Tuning an antibody Fv against a Roseovarius DUF4177 domain-containing protein

The starting design is an antibody Fv whose heavy chain lies against a helix of this DUF4177 domain-containing protein, while the light chain meets the neighboring strands and loops. All structures here are computer models, and every effect on binding is predicted from them rather than measured.

Target: MPLYEYKVLPAPTRGRKAPGVKTPEARFALGVEDLLNDMGRAGWEYLRTDILPSEERQGLTSTHTVYRSVAVFRREVVIPGTTQTTATDTAPDTAPLTPRSPDVIETD

Starting Fv: VH: EVQLQESGPGLVKPGGSLSLSCAASGFTLRNHENSWVRQTPERGLEWVAYIISPYFAEYAPSTVKGRFTVSRDNAKNTLYLQMNSLTSEDTAVYYCAASGPGPQPPFVYWGQGTLVTVSS VL: DIQMTQSPASLSASVGDRVTITCRASENVYGRLAWYQQKPGKSPKLLVYNAETLFEGVPSRFSGSGSGTDFSLTISSLQPEDFATYYCQHNFLSSYTFGSGTKLEIK

Modelled complex:
């Protein structure tokens, strides 16, 4: 029975400069890709981006609705003793105390 | 050889600020979850924060909320902890630590620790 | 905020003894529990993770067990190098809490 843990982040708004990447839209795509891949290395699956209403203070006595863009991720909580196997069970449970340079156990 | 090396010891007065660094060699920090853990004789080991991405970090809610910021410079393969508004309760040995490869492994790699003293 | 209660706080034992150290979580951690050994002046070392999986290179005299909220670490026959402080830790829901430690001393 898999359990899931969820994380919700503000949607990224910044691009990344790289050689051969000249347009703002291409740079933004690289920035989003970086977040997704960093999260993926830690086992977080991207699910969706949403725009959600948030009631926030406007001064001391009033509130207003702001719409916030968020990215939603989940990660399976490993439950020891189960025999069910997923792709996450291919992670090396027996990694050595001193892992080699990133040639053996790398992000895919 | 895999190594994590924290910046040298620090002495700071209450209310002050200090930035710790942890340089990694022999492996790439961004391929692992990176954490700060601190230790005192009275409280033992205490997790402080971890970071997965420049956009995603988590903090121990009861001890460091709003005062500490973890960050990572992937180009320098270095983890940082910015500590502000320090009190004597923050005096401890600070370790940087990294998970094993793959998702959610425990803390496999540890630095030697650096002493932070907050005293008048 | 899951609290970890570790017992005993200290323990005296002789080489060759069988020793069991316990750890209790305030709520179910779904087997997401690790054990660490720490010698004076040294960094912690991982022994067991996911409650009962022995980390590579750790001697087979160490074993972990438990589920739900109750966990234990057993050393089947103490060796001189096993006298140290032992910590449990949960890592459920990307939260990490250590036990208070058990100091294992030579009797």
């Amino acid at each position: 029975m898999p359990l899931y843990e969820y994380k919700v982040l503000p949607a990224p708004t910044r691009g990344r400069k790289a050689p051969g990447v000249k347009t703002p839209e291409a740079r933004f795509a690289l920035g989003v890709e970086d977040l997704l891949n960093d999260m993926g290395r830690a086992g977080w699956e991207y699910l969706r981006t949403d725009i959600l209403p948030s009631e926030e203070r406007q001064g001391l006595t009033s509130t207003h609705t702001v719409y916030r863009s968020v990215a939603v991720f989940r990660r399976e909580v490993v439950i020891p003793g189960t025999t069910q196997t997923t792709a996450t069970d291919t992670a090396p449970d027996t990694a050595p105390l001193t892992p080699r340079s990133p040639d053996v156990i790398e992000t895919d | 050889e895999v190594q994590l090396q924290e910046s040298g010891p620090g002495l700071v007065k209450p209310g002050g600020s200090l930035s710790l660094s942890c340089a990694a060699s022999g492996f790439t920090l961004r391929n692992h979850e990176n954490s700060w853990v601190r230790q005192t004789p009275e409280r033992g080991l205490e997790w402080v924060a971890y970071i997965i991405s420049p956009y995603f970090a988590e903090y121990a809610p009861s001890t460091v909320k709003g005062r500490f910021t973890v960050s990572r410079d992937n180009a320098k393969n270095t983890l940082y902890l910015q500590m502000n508004s320090l009190t004597s309760e923050d005096t401890a040995v600070y370790y940087c630590a990294a998970s094993g490869p793959g998702p959610q492994p425990p803390f496999v790699y540890w630095g030697q620790g650096t002493l932070v003293t907050v005293s008048s | 905020d899951i609290q970890m209660t570790q017992s005993p706080a200290s323990l005296s034992a002789s080489v060759g003894d069988r020793v069991t150290i316990t750890c209790r979580a305030s709520e179910n951690v779904y087997g997401r529990l690790a054990w660490y050994q720490q010698k004076p002046g040294k960094s912690p070392k991982l022994l067991v993770y996911n409650a009962e999986t022995l980390f590579e290179g750790v001697p087979s005299r160490f074993s972990g067990s438990g589920s739900g909220t109750d966990f234990s670490l057993t050393i089947s026959s103490l060796q001189p190098e096993d006298f140290a402080t032992y910590y449990c830790q949960h890592n459920f829901l990307s939260s990490y809490t250590f036990g208070s430690g058990t100091k294992l001393e030579i009797k």

Binder residues carry H: or L: for heavy or light chain, target residues have no prefix, and numbering is sequential along each chain. At the helix, H:Arg30 forms a salt bridge with Asp38, H:Ile52 sits against Met39 and Ala42, and H:Tyr55 covers Leu35. H:Phe56 rests on Lys7, Leu9, Met39 and Trp44. On the strands, H:Glu58 pairs with Lys7 and H:Glu33 with Arg75, while the light chain reaches Glu5 and the loop from Val77 to Pro80. This design is the first running best.

Step 1. Carrying H:Arg30→Lys and L:Arg32→Asp, the binder is predicted to interact more weakly than the running best. The arginines engaged Asp38 and Val78, respectively. Lysine keeps the charge but offers fewer hydrogen-bonding options, and aspartate reverses it. The variant cannot be placed reliably, so neither mutation can be singled out.

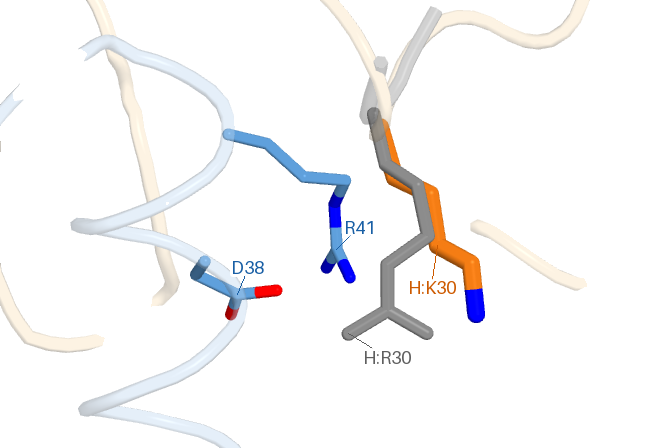
H:Arg30→Lys near Asp38 and Arg41, with the old side chain gray, the new one orange and target residues blue. Each close-up shows one of several predicted models, with close polar atoms joined by dashes; the text counts only contacts that most of the models share.

Step 2. The complex with the L:Tyr49→Ile, L:Phe92→His variant is predicted to be less tight than the running best. The framework tyrosine only grazed Thr94, whereas L:Phe92 lay against Val77. A more polar histidine may suit that valine less well, but no dependable pose emerges to check this.

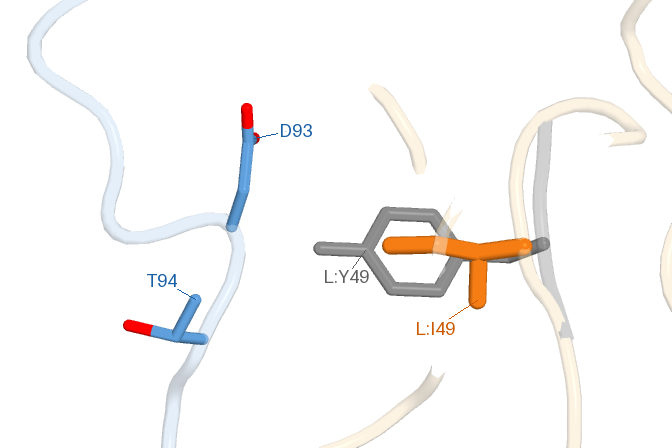
L:Tyr49→Ile near Asp93 and Thr94, with the variant overlaid on the earlier pose.

Step 3. With H:Asn31→Asp and L:Leu93→Ser, the binder's predicted hold is about unchanged. The aspartate turns a glancing contact with Arg41 into a salt bridge, while the small serine gives up leucine's packing against Glu5. The pose shifts, pairing L:Arg32 with Glu5 but separating H:Glu58 from Lys7. Gains and losses seem to cancel, and the running best stays.

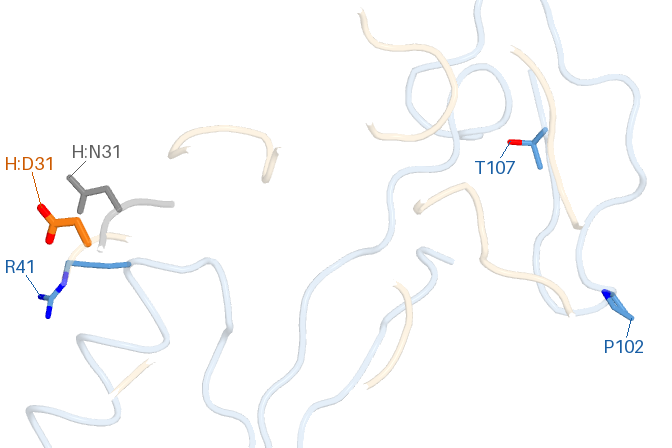
H:Asn31→Asp with Arg41, Pro102 and Thr107.

Step 4. Carrying H:Gln104→Phe and L:Leu93→Ser, the binder forms a weaker modelled interaction than the running best. The glutamine hydrogen-bonded to Glu5 and leaned on Arg75, and the leucine also touched Glu5. Phenylalanine cannot make that hydrogen bond, so disturbing both partners of Glu5 may be the cost, though the new pose is uncertain.

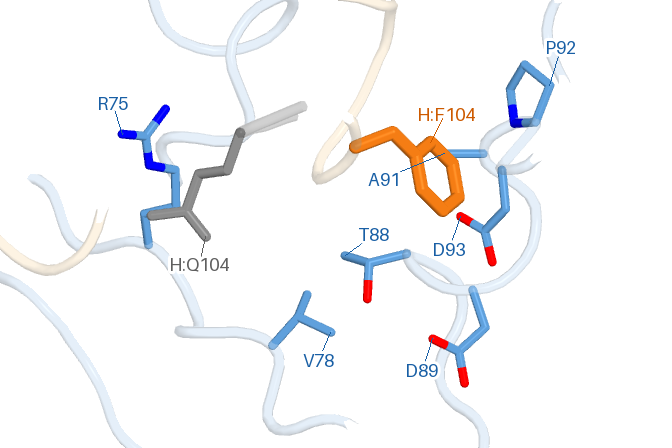
H:Gln104→Phe overlaid on the earlier pose, with nearby residues including Arg75, Val78 and Thr88.

Step 5. The H:Asn31→Pro, L:Leu93→Lys variant is expected to bind less tightly than the running best. The old side chains brushed Arg41 and rested on Glu5, respectively. Proline restricts the CDR-H1 backbone, and lysine could meet either Glu5 or the like-charged Lys7. Without a trustworthy pose, the cause stays open.

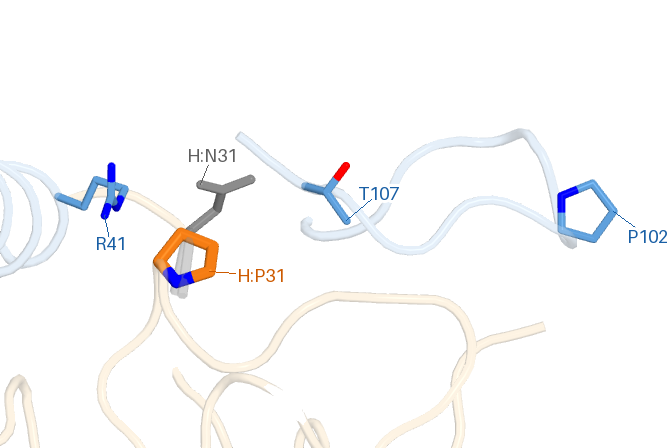
H:Asn31→Pro with Arg41, Pro102 and Thr107.

Step 6. With H:Tyr55→Ile and L:Leu93→Asn, the computed hold stays about the same. Isoleucine keeps the Leu35 contact and adds Pro12, suggesting that this patch accepts aliphatic as well as aromatic side chains. L:Asn93 trades packing on Glu5 for a backbone hydrogen bond, while L:Ser94 loses a hydrogen bond to that residue. The pair is not carried forward.

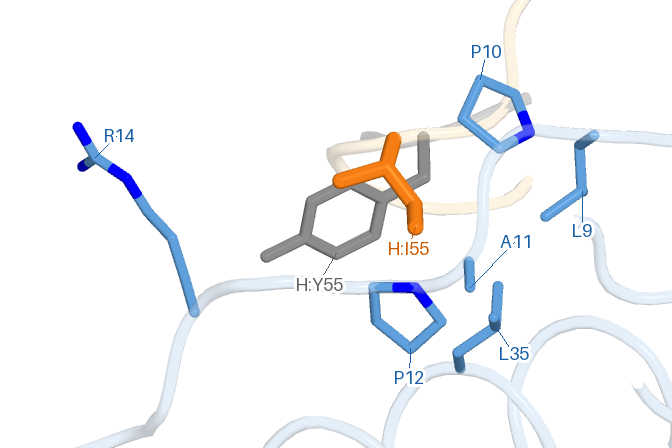
H:Tyr55→Ile with nearby residues including Pro12, Arg14 and Leu35.

Step 7. Carrying H:Asn31→Ser and H:Gln104→Ile, the binder has a weaker predicted interaction than the running best. The asparagine had little contact with Arg41 to lose, but isoleucine, like phenylalanine earlier, cannot supply glutamine's hydrogen bond to Glu5. That bond may matter in this pose, although the variant yields no clear pose to confirm it.

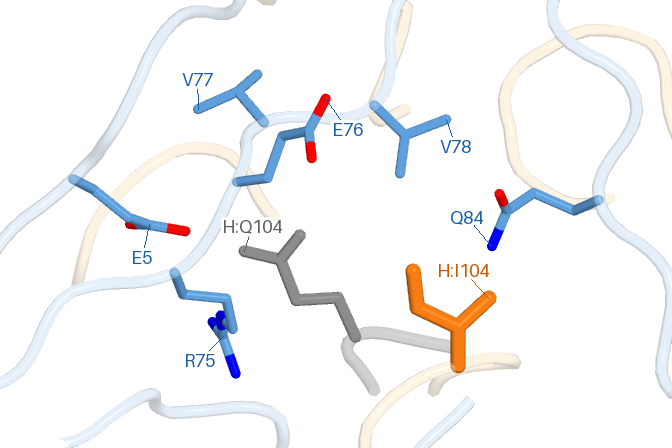
H:Gln104→Ile with nearby residues including Glu5, Arg75 and Val78.

Step 8. The complex with the H:Phe56→Tyr, L:Gly31→Trp variant is predicted to be tighter than the running best. Tyrosine keeps the packing on Lys7, Leu9 and Met39, leaves Trp44, and adds a hydrogen bond to Lys7. Where glycine hardly reached Pro80, tryptophan spreads its broad ring over Ile79 and Pro80. Both plausibly help.

The pose also shifts. H:Tyr50 now hydrogen-bonds to Lys7, H:Ser53 to Asp38 and H:Tyr55 to the Arg14 backbone, while H:Glu58 lets go of Lys7 and H:Gln104 leaves Arg75. This variant becomes the running best.

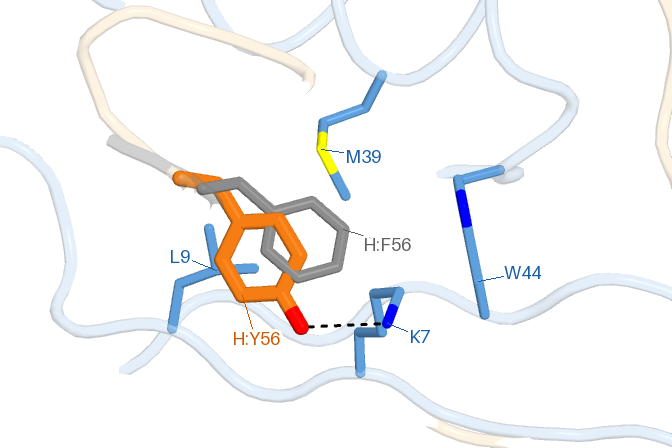
H:Phe56→Tyr with Lys7, Leu9, Met39 and Trp44.

Step 9. With H:Pro101→Ile and L:Leu93→Asn, the predicted hold tightens. Proline sat against Ala87, whereas isoleucine only skims Thr88 and Asp93, and L:Asn93 makes the same backbone hydrogen bond to Glu5 that leucine makes in the running best. These contacts do not explain the gain, though a shift in pose brings H:Ile52 onto Asp38. Both mutations are kept.

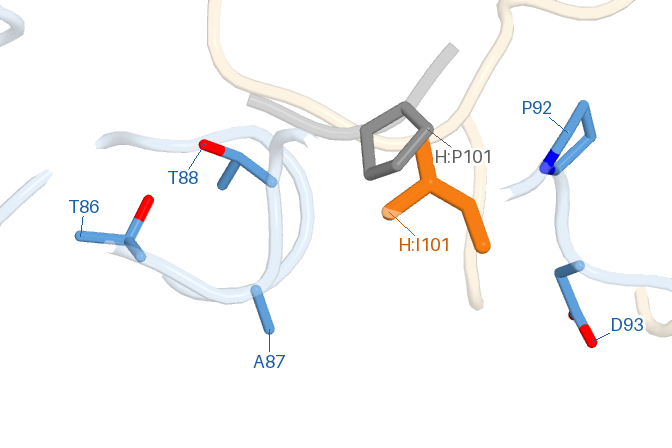
H:Pro101→Ile with nearby residues including Ala87, Thr88 and Asp93.

Step 10. Carrying H:Pro103→Leu and L:Arg32→Trp, the binder is predicted to interact far more weakly than the running best. The proline rested on Arg75. By now L:Arg32, despite the nearby positive charge of Arg75, forms a salt bridge with Glu5 and a hydrogen bond to the Glu76 backbone. Tryptophan cannot replace that charge pairing, and leucine may relax CDR-H3. Either could explain the loss, and no convincing pose is found.

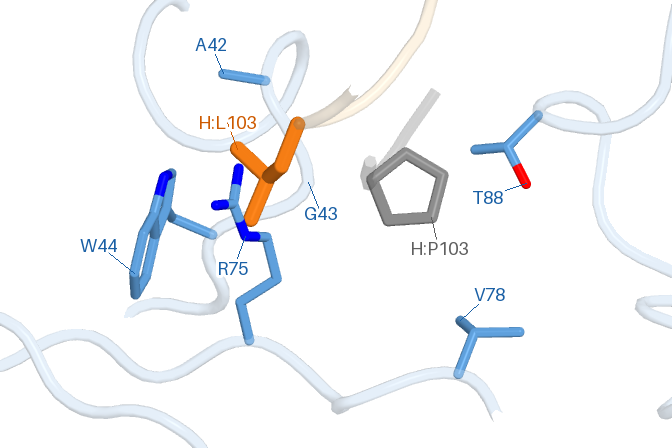
H:Pro103→Leu overlaid on the earlier pose, with nearby residues including Ala42, Trp44 and Arg75.

Step 11. The H:Asn31→Gln, H:Tyr109→Asp variant is expected to bind less tightly than the running best. Here H:Asn31 lies against Arg41 and hydrogen-bonds to Asp93. The longer glutamine loses that bond and scarcely meets Arg41 as the pose moves. H:Tyr109 had no lasting target contact, and aspartate only brushes Thr98 and Pro99. The lost asparagine contacts are the visible cost, though the tyrosine might also support the Fv itself.

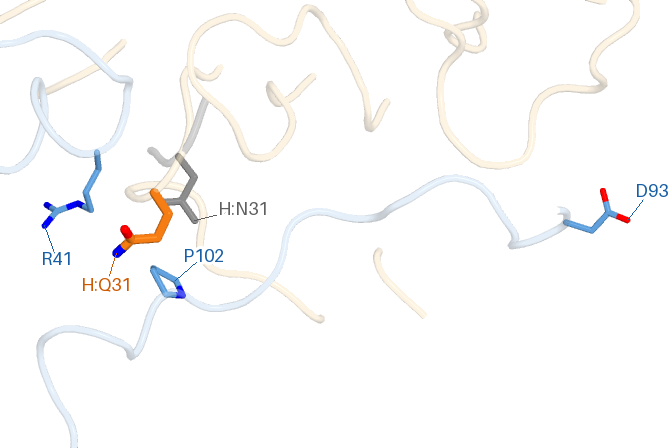
H:Asn31→Gln with Arg41, Asp93 and Pro102.

Step 12. With H:Tyr55→Phe and H:Ile101→Gly, the modelled hold loosens and the pose shifts. Phenylalanine still covers Pro12 and Leu35 but loses Gly31 and, lacking a hydroxyl, the bond to the Arg14 backbone. That bond was absent from the starting design, which may be why isoleucine was tolerated in step 6. Glycine swaps faint contacts with Thr88 and Asp93 for one with Thr90, and its flexibility could also contribute.

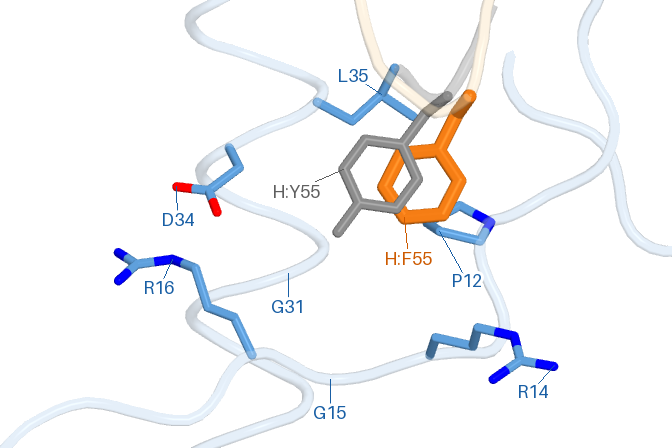
H:Tyr55→Phe with nearby residues including Pro12, Arg14, Gly31 and Leu35.

Step 13. Carrying H:Gln104→Phe and H:Pro106→Glu, the binder forms a stronger predicted interaction than the running best. Neither old residue had a persistent target contact. Phenylalanine just grazes Ala87 and Thr88, and glutamate makes no stable contact, so any benefit looks indirect. Elsewhere, H:Val2 settles on Pro92 and H:Arg30 gains a salt bridge with Asp103. Unlike in step 4, the glutamine has no Glu5 bond to lose, which may explain the different result. Both mutations join the running best.

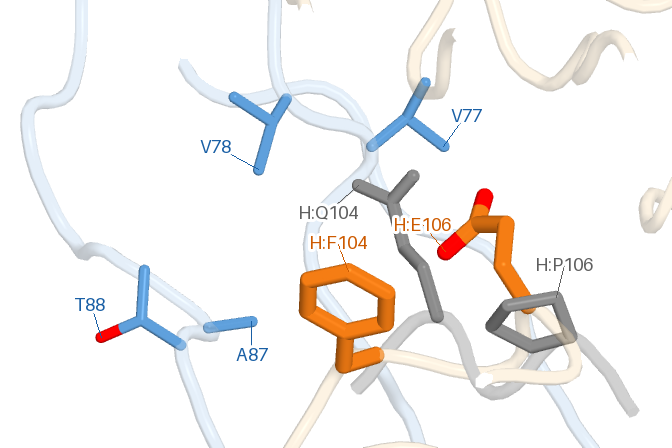
H:Gln104→Phe and H:Pro106→Glu with Val77, Val78, Ala87 and Thr88.

Step 14. The complex with the H:Tyr56→Phe, H:Gly100→Pro variant is computed to be less tight than the running best. Phenylalanine preserves the packing on Lys7, Leu9 and Met39 but drops the hydrogen bond to Lys7. H:Tyr50 loses its bond there too, and H:Arg30 parts from Asp103, although H:Glu58 regains Lys7. Position H:100 has no steady target contact either way. Alongside step 8, this suggests the hydroxyl is useful, but the proline may share the blame.

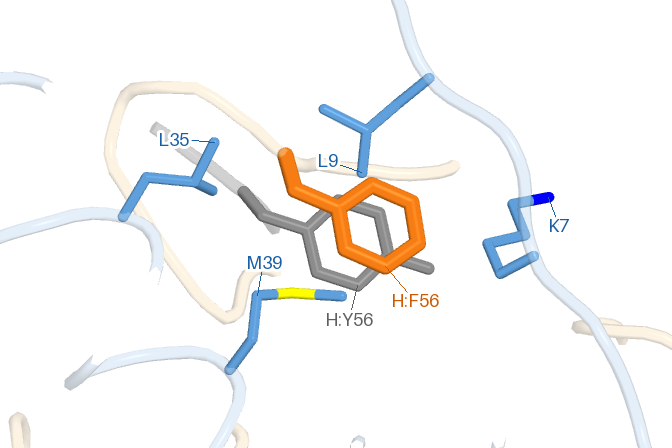
H:Tyr56→Phe with Lys7, Leu9, Leu35 and Met39.

Step 15. With H:Arg30→Glu and H:Tyr109→Leu, the predicted hold loosens greatly. Arginine formed salt bridges with Asp34, Asp38 and Asp103. Glutamate gains one with Arg41 but gives those up and puts negative charge beside Asp38. The pose shifts, and CDR-H2 loses packing on Asp38 and Ile105. Since leucine forfeits only light contacts with Thr90 and Ala91, the charge reversal is the likelier cause.

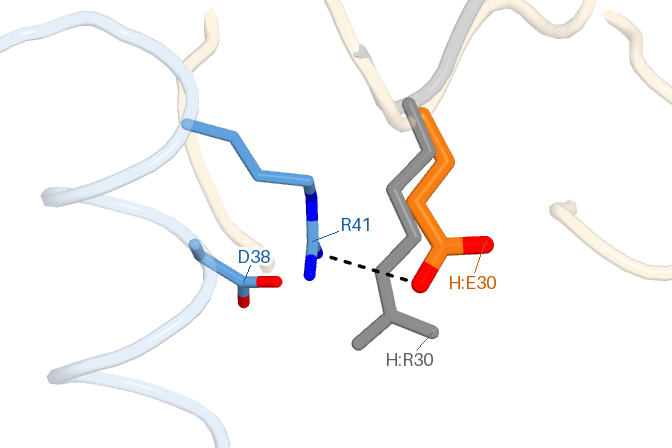
H:Arg30→Glu with Asp38 and Arg41, with the old binder overlaid on the new pose.

The best design overall comes from step 13 and carries H:Phe56→Tyr, H:Pro101→Ile, H:Gln104→Phe, H:Pro106→Glu, L:Gly31→Trp and L:Leu93→Asn. It is predicted to bind far better than the start, with moderate confidence in the modelled interface.

Final Fv: VH: EVQLQESGPGLVKPGGSLSLSCAASGFTLRNHENSWVRQTPERGLEWVAYIISPYYAEYAPSTVKGRFTVSRDNAKNTLYLQMNSLTSEDTAVYYCAASGIGPFPEFVYWGQGTLVTVSS VL: DIQMTQSPASLSASVGDRVTITCRASENVYWRLAWYQQKPGKSPKLLVYNAETLFEGVPSRFSGSGSGTDFSLTISSLQPEDFATYYCQHNFNSSYTFGSGTKLEIK

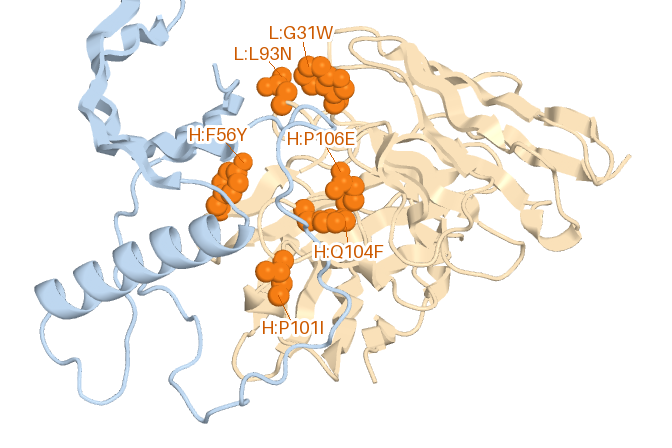
The final complex, with the target pale blue, the binder pale orange and side chains that differ from the start as orange spheres.

So what does this target want? Mutations came in pairs, so individual assignments are inferences. At the helix, the predictions favor arginine at H:30 facing Asp34 and Asp38, a short polar side chain at H:31 beside Arg41, and hydrophobic packing from H:Ile52. They favor tyrosines at H:55 and H:56, whose rings cover Leu35, Leu9 and Met39 while their hydroxyls reach the Arg14 backbone and Lys7. On the light-chain side, they favor a large aromatic at L:31 over Ile79 and Pro80, arginine at L:32 for Glu5, and a backbone hydrogen bond from L:93 to that same glutamate.

The predictions argue against negative charge at H:30, replacing L:Arg32, and stripping the CDR-H2 hydroxyls once they have partners. In CDR-H3, they favor keeping H:Pro103 against Arg75, and accept a hydrophobic residue at H:104 only in the later pose, where glutamine no longer bonds to Glu5.